# Side-chain preferences along a helical face of GrpE

A phenylalanine stands out among the leucines, valines and alanines that line a helical face of GrpE, here the protein from an unclassified Candidatus Omnitrophota organism. A 64-residue minibinder lays two helices along this face.

Target sequence: MAEDKKVNIPESELNVLKEKAARVDESLDKMLRLQADYENRKKRQEREKLDFLKFANENLITKLLRVMDDFERAIDSAKNSSDAKVLLEGLEMVRHDFKDIMEENGLKVIDPNGQPFDPDKHEAIEHIEDDGHPANTVLEVMRRGYELNGKILRPAAVKVSKKKEENKSEEEI

Starting binder: NDELRNIRESLEIMIEILEEMIEENEERAEAGDEEARRNIRQLRRLLRRARKVKAQVEEQLASQ

Modelled complex:
Amino acid sequence: MAEDKKVNIPESELNVLKEKAARVDESLDKMLRLQADYENRKKRQEREKLDFLKFANENLITKLLRVMDDFERAIDSAKNSSDAKVLLEGLEMVRHDFKDIMEENGLKVIDPNGQPFDPDKHEAIEHIEDDGHPANTVLEVMRRGYELNGKILRPAAVKVSKKKEENKSEEEI
Amino acid sequence: NDELRNIRESLEIMIEILEEMIEENEERAEAGDEEARRNIRQLRRLLRRARKVKAQVEEQLASQ
Repeated sequence: MAEDKKVNIPESELNVLKEKAARVDESLDKMLRLQADYENRKKRQEREKLDFLKFANENLITKLLRVMDDFERAIDSAKNSSDAKVLLEGLEMVRHDFKDIMEENGLKVIDPNGQPFDPDKHEAIEHIEDDGHPANTVLEVMRRGYELNGKILRPAAVKVSKKKEENKSEEEI
Repeated sequence: NDELRNIRESLEIMIEILEEMIEENEERAEAGDEEARRNIRQLRRLLRRARKVKAQVEEQLASQ
């Protein structure tokens, strides 16, 4: 066992030892950061798994979207009836409260009027000649789409623009 | 009045689905999931409101 004797080491050898010690410290710091990153990723994945369990209600939410469409049609039909005014206000409050609850749980409306057509979120049901907009612009939203926590539940049904054709394919014959 | 009957029917469907959603959240809420407890409170408020509107629809149908 070494006593309190000093060890004579060439300066070059001492510098190598100091450099190796600094590398060990650096590697330990790296490992601690990686471990912290791993634990943060694990916590995030567990939270995402819990959010996915909310998708267990996805089929029920999809059925409710159709009920919401029915409410909107009924409200629009009854707007000019004085006999229905109190009922209309009550129905609108139910619709609004449901929308608010679903938005707090990650529901987002897809209502892309005036935006470029996006085949991932929109379904084109008709193309309309329109030189007033760039090609493939959403001109009208026929039915709103919805996405829940990044998943498309229902694409928006839209009409999109196309440019007028100048009969170019028939010119040559 | 076919429109009022359609609204009542849609409210009945909504009420059944809300009751099912509440039931599905109850296990998570009993396990301490705070978001599930919040969901149940919100869904119960909506359920009470939907039942009130359904009662108004039924009252209006009976007056015809």

Every structure and binding outcome described here comes from computational prediction, and none from measurement. Each step mutates the binder and is compared with the running best, which is replaced only when the modelled interaction strengthens.

## 1. Leucine 43 to glutamine

Binder Leu43, on the second helix, only grazes target Ile101. With glutamine in its place, the modelled interaction gets weaker. The mutant cannot be placed reliably on the target, so contacts offer no explanation; the leucine may help hold the binder's own helices together.

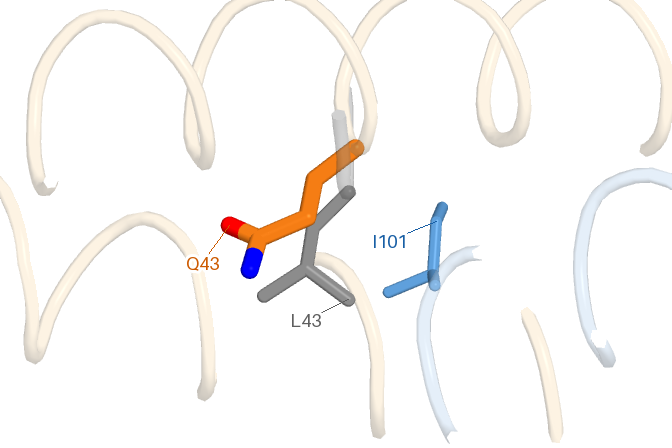
Leucine 43 to glutamine beside target Ile101, with the old side chain in gray, the new in orange and target residues in blue. Only one of the repeated predictions is pictured each time, with dashes for its possible hydrogen bonds; the text counts only contacts that most of the models share.

## 2. Leucine 11 to tyrosine

On the first helix, binder Leu11 rests against the target's prominent phenylalanine, Phe71. Mutation to tyrosine makes the modelled interaction far weaker and leaves no trustworthy binding arrangement. A bulky ring with a polar hydroxyl probably fits poorly in this nonpolar spot.

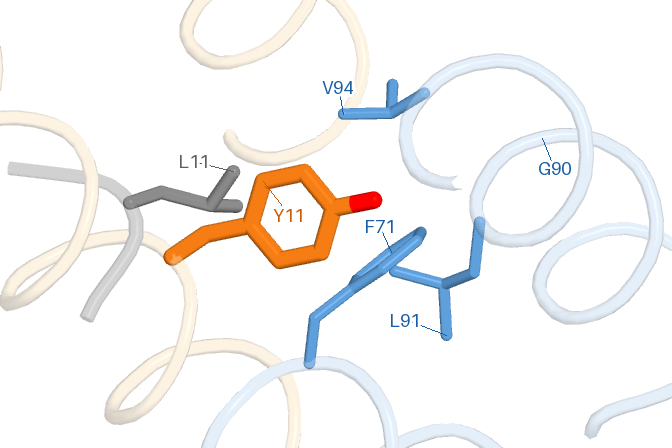
Leucine 11 to tyrosine, with target Phe71, Gly90, Leu91 and Val94.

## 3. Arginine 49 to phenylalanine

Binder Arg49 lies against target Asp97 and forms a salt bridge with it. When it becomes phenylalanine, the modelled interaction weakens sharply, and the binder's placement becomes uncertain. A likely cause is that the neutral ring cannot pair with the aspartate's charge.

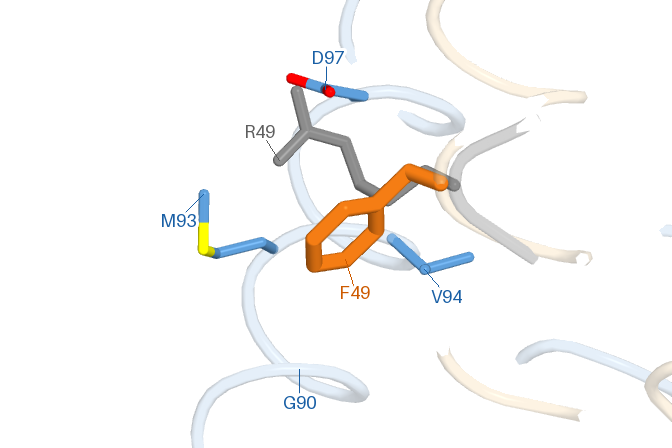
Arginine 49 to phenylalanine, with target Met93, Val94 and Asp97.

## 4. Leucine 43 to tyrosine and leucine 46 to methionine

Binder Leu43 skims target Ile101, while Leu46 sits among target Val94, Phe98 and Ile101. Together, the mutations weaken the modelled interaction.

Tyr43 leans on Ile101, and Met46 meets target Asp97 and Ile101 but leaves Val94 and Phe98. The binder shifts, its first helix gaining some contacts and losing others at target Leu60 and Leu64. Poorer filling of the hydrophobic patch may be responsible, though the two effects cannot be separated.

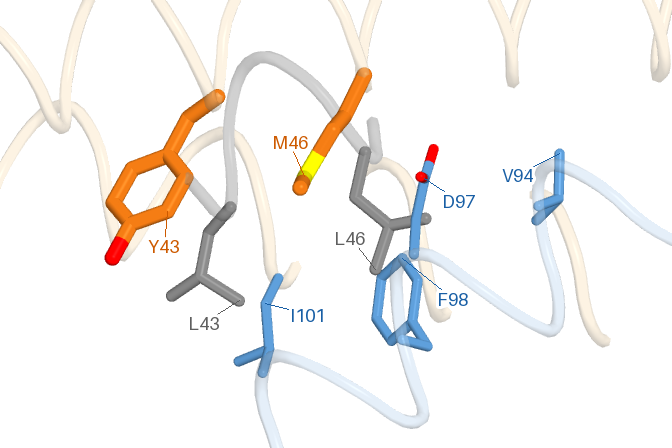
Leucine 43 to tyrosine and leucine 46 to methionine, with target Val94, Asp97, Phe98 and Ile101.

## 5. Asparagine 39 to arginine

Early in the second helix, binder Asn39 hydrogen-bonds to target Asn105. Arginine makes the modelled interaction stronger and is carried forward. It keeps that bond and also reaches target Phe55, although binder Met21 loses touch with target Leu60. The longer side chain plausibly adds contact surface while retaining a polar tip.

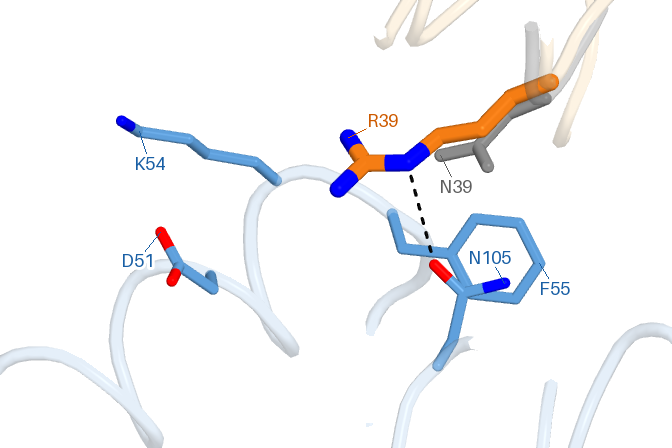
Asparagine 39 to arginine, with target Asp51, Lys54, Phe55 and Asn105.

## 6. Glutamate 3 to phenylalanine

Near the binder's amino terminus, Glu3 hydrogen-bonds to target Ser77. The modelled interaction is weaker with phenylalanine here. The ring touches target Ala74 and Ala78, while binder Leu43 parts from target Phe55. Contact with small alanines apparently does not repay the loss of the polar side chain.

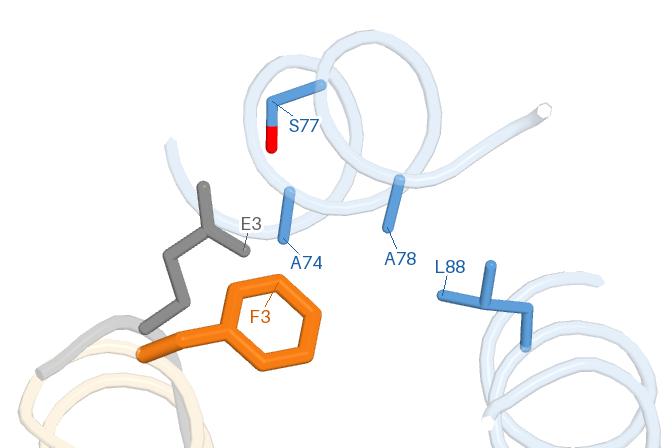
Glutamate 3 to phenylalanine, with target Ala74, Ser77 and Ala78.

## 7. Arginine 28 to glutamate and leucine 46 to glutamate

Binder Arg28 touches the similarly charged target Lys54, and Leu46 covers target Val94, Phe98 and Ile101. With both changed to glutamate, the modelled interaction gets weaker.

The binder docks differently: Glu28 forms a salt bridge with target Lys42, and Glu46 hydrogen-bonds to target Ser27 and touches Met31. The cost of burying a charge in the hydrophobic patch could explain the move, but neither mutation is tested alone.

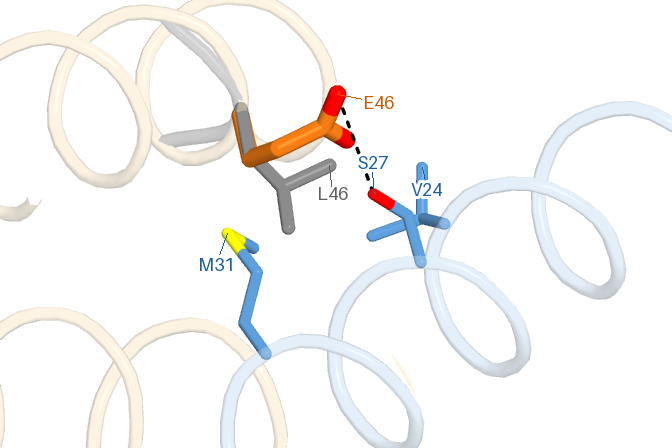
Leucine 46 to glutamate, with the old binder laid onto the new pose beside target Val24, Ser27 and Met31.

## 8. Asparagine 25 to tyrosine and valine 53 to tyrosine

Binder Asn25 hydrogen-bonds to the backbone of target Phe55, and Val53 lies over target Gly90 and Leu91. This step yields a weaker modelled interaction.

Tyr25 bonds to target Asn57, while Tyr53 bonds to the backbone of target Leu87 and extends its packing to Leu87 and Val94. Among other rearrangements, binder Arg38 loses a salt bridge with target Glu104, and Arg39 leaves Phe55. The rings may gain local contacts at the expense of the overall fit.

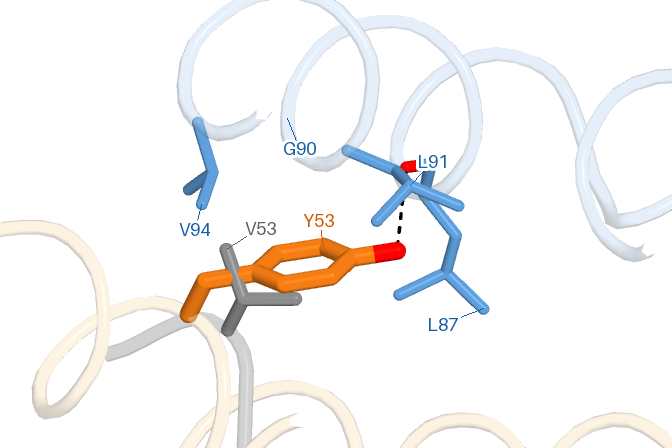
Valine 53 to tyrosine, with target Leu87, Gly90, Leu91 and Val94.

## 9. Glutamate 3 to leucine and arginine 49 to lysine

Binder Glu3 bonds to target Ser77, and Arg49 pairs with target Asp97. The double mutation weakens the modelled interaction. Leu3 trades the hydrogen bond for contact with target Ala74, Lys49 preserves the salt bridge, and binder Arg39 and Leu43 leave target Phe55. The result echoes step 6, although lysine may also be an imperfect substitute for arginine.

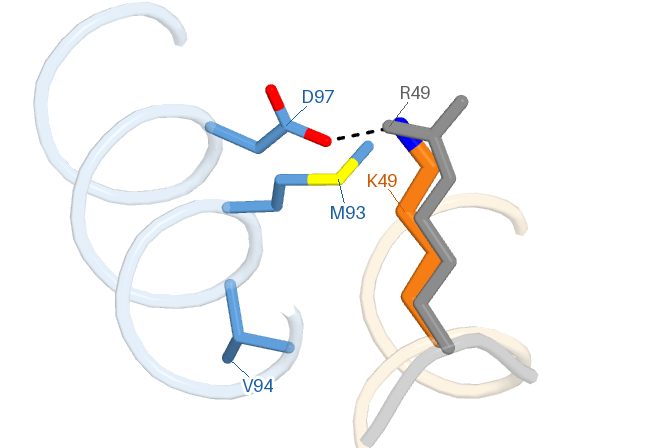
Arginine 49 to lysine, with target Met93, Val94 and Asp97.

## 10. Serine 10 to leucine

Binder Ser10 hydrogen-bonds to target Asp70 and touches Phe71. With leucine the modelled interaction gets stronger, and this design becomes the running best.

Leu10 gives up the bond but lies against both residues, probably covering the aromatic ring better. Nearby, binder Glu3 switches from target Ser77 to Ser81, and Leu4 gains target Asp83 and Ala84, while binder Ile7 and Met14 lose target Ala74 and Phe98, respectively.

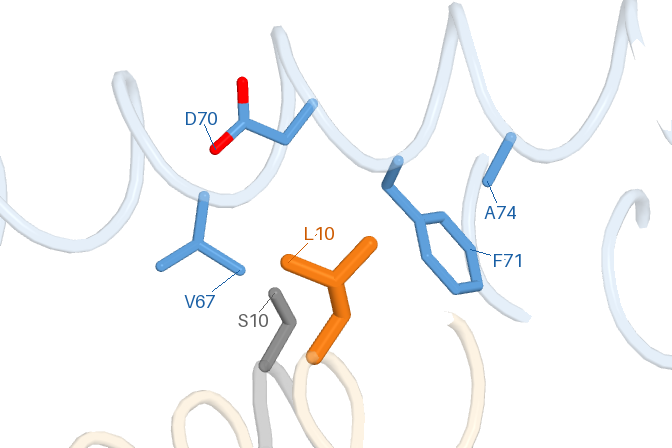
Serine 10 to leucine, with target Val67, Asp70, Phe71 and Ala74.

## 11. Glutamate 24 to asparagine

Binder Glu24 makes only glancing contact with target Ala56, Asn57 and Leu60. Asparagine strengthens the modelled interaction and is retained. Asn24 merely brushes Leu60, so the contacts do not account for the gain.

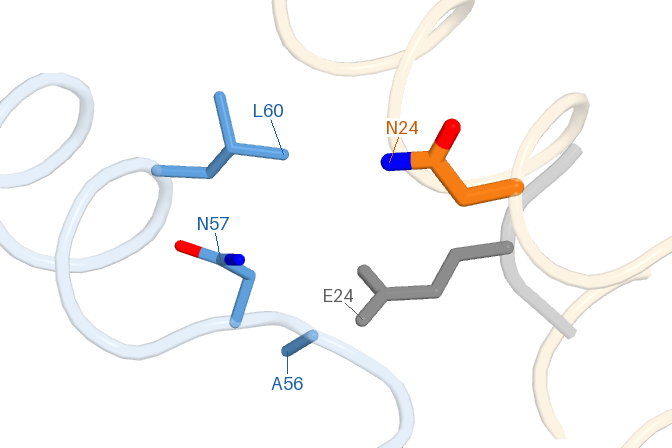
Glutamate 24 to asparagine, with target Ala56, Asn57 and Leu60.

## 12. Leucine 10 to serine and arginine 39 to asparagine

In the running best, binder Leu10 touches target Val67, Asp70 and Phe71. Binder Arg39 lies along target Asp51, Phe52 and Phe55, bonding to Asn105 and the Glu48 backbone. Restoring both starting residues makes the modelled interaction much weaker.

Ser10 regains its Asp70 bond and still touches Phe71, but Asn39 scarcely reaches Asn105, and binder Leu4 leaves target Asp83 and Ala84. In agreement with steps 5 and 10, the larger side chains appear to supply useful packing.

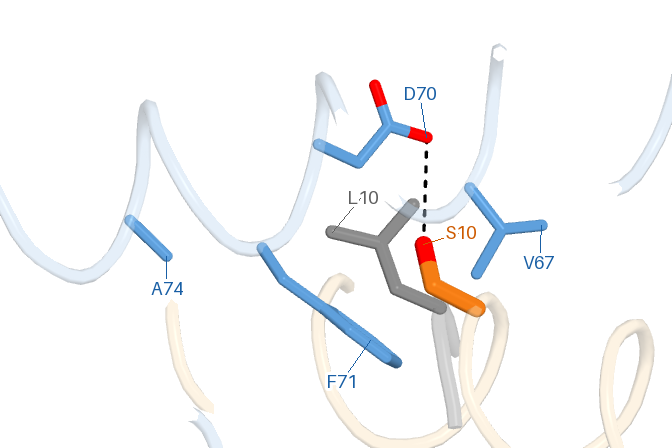
Leucine 10 to serine, with target Val67, Asp70, Phe71 and Ala74.

## 13. Isoleucine 17 to alanine and glutamine 42 to glutamate

Binder Ile17 nestles among target Leu60, Lys63 and Leu64. Binder Gln42 touches target Ile101 and hydrogen-bonds to Glu104 and Asn105. The modelled interaction becomes far weaker after these mutations, and no dependable pose emerges. Alanine probably leaves a hydrophobic gap, and glutamate may repel Glu104; either or both could be responsible.

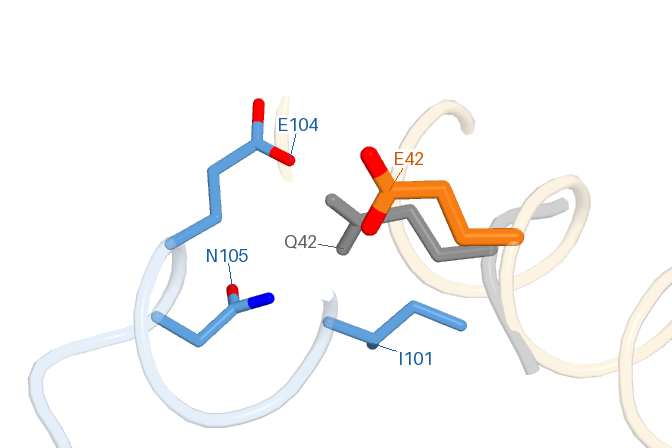
Glutamine 42 to glutamate, with target Ile101, Glu104 and Asn105.

## 14. Leucine 10 to isoleucine and glutamine 42 to valine

Binder Leu10 covers target Val67, Asp70 and Phe71, while Gln42 spans target Ile101, Glu104 and Asn105. Changing both gives a weaker modelled interaction. Ile10 loses Val67, and Val42 keeps Ile101 but has no polar group for the hydrogen bonds. Those losses may explain the result, as may the lower helix propensity of beta-branched residues.

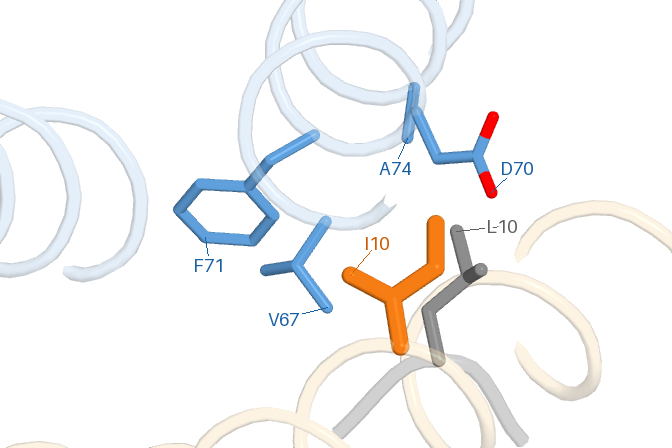
Leucine 10 to isoleucine, with target Val67, Asp70, Phe71 and Ala74.

## 15. Methionine 21 to leucine and arginine 28 to methionine

Binder Met21 contacts target Ala56 and Leu60, and Arg28 now only skims target Lys54 and Phe55. The modelled interaction gets stronger, and both mutations are kept.

Leu21 meets target Asn57, Leu60 and Ile61, and Met28 settles on target Leu50 and Leu53. Binder Asn24, Glu27 and Ala31 also gain target Leu53, Lys49 and Leu50, respectively. The pair seems to lengthen the hydrophobic seam along the first helix, though each mutation's share is unknown.

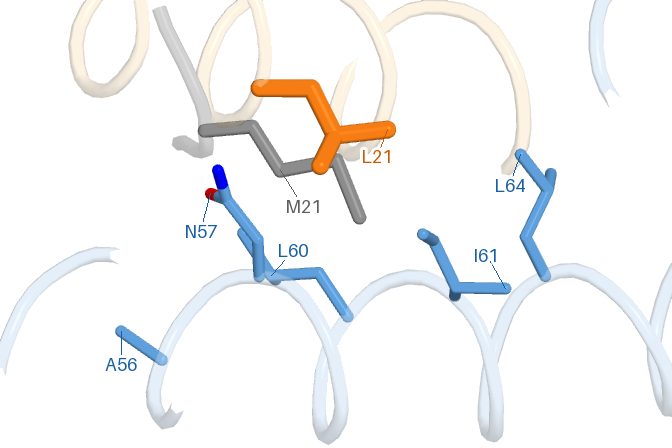
Methionine 21 to leucine, with target Ala56, Asn57, Leu60 and Ile61.

## 16. Glutamate 3 to isoleucine

Binder Glu3 now rests on target Ser77 and hydrogen-bonds to Ser81. Isoleucine leaves the modelled interaction essentially unchanged, so the running best keeps glutamate. Ile3 touches target Ser77 and Ala78, and this packing may roughly offset the lost bond.

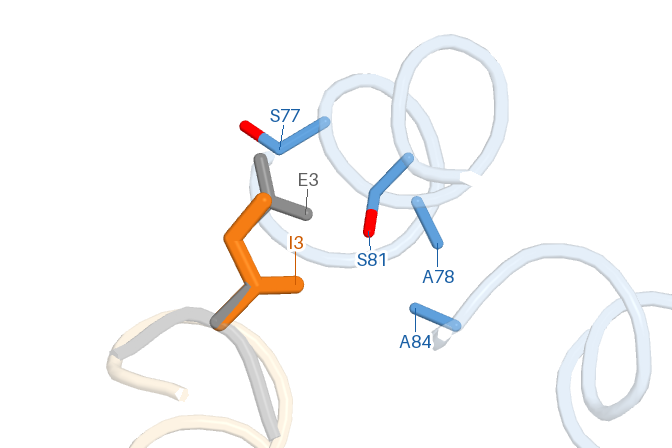
Glutamate 3 to isoleucine, with target Ser77, Ala78 and Ser81.

## The resulting design and what the predictions favor

The best design overall carries serine 10 to leucine, methionine 21 to leucine, glutamate 24 to asparagine, arginine 28 to methionine and asparagine 39 to arginine. Its modelled interaction is far stronger than that of the starting binder, and its interface is predicted with confidence.

Final binder: NDELRNIRELLEIMIEILEELIENNEEMAEAGDEEARRRIRQLRRLLRRARKVKAQVEEQLASQ

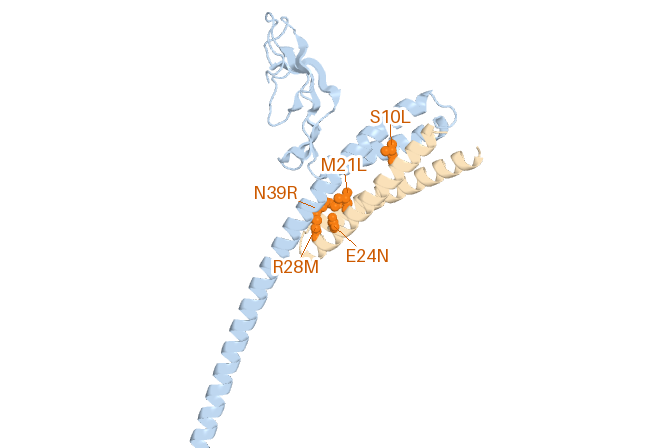
The final complex, with the target in pale blue, the binder in pale orange and side chains that differ from the start as orange spheres.

The predictions favor a long stripe of aliphatic residues and methionines on the binder's first helix. Leu10, Leu11 and Met14 surround target Phe71, Ile17 and Leu21 cover the region around target Leu60, and Met28 reaches target Leu50 and Leu53. Asparagine is preferred to glutamate at position 24. On the second helix, Leu46 and Val53 cover the target's nonpolar surface from Gly90 to Ile101.

Beside these stripes, the predictions favor long polar side chains: binder Arg49 for target Asp97, neutral Gln42 for target Glu104 and Asn105, and Arg39 near Asn105. They disfavor tyrosine at binder position 11, phenylalanine at 3 or 49, and glutamine at 43. Paired mutations suggest, less directly, avoiding a small residue at 17, an acid at 42 or 46, and bulky rings at 25 and 53.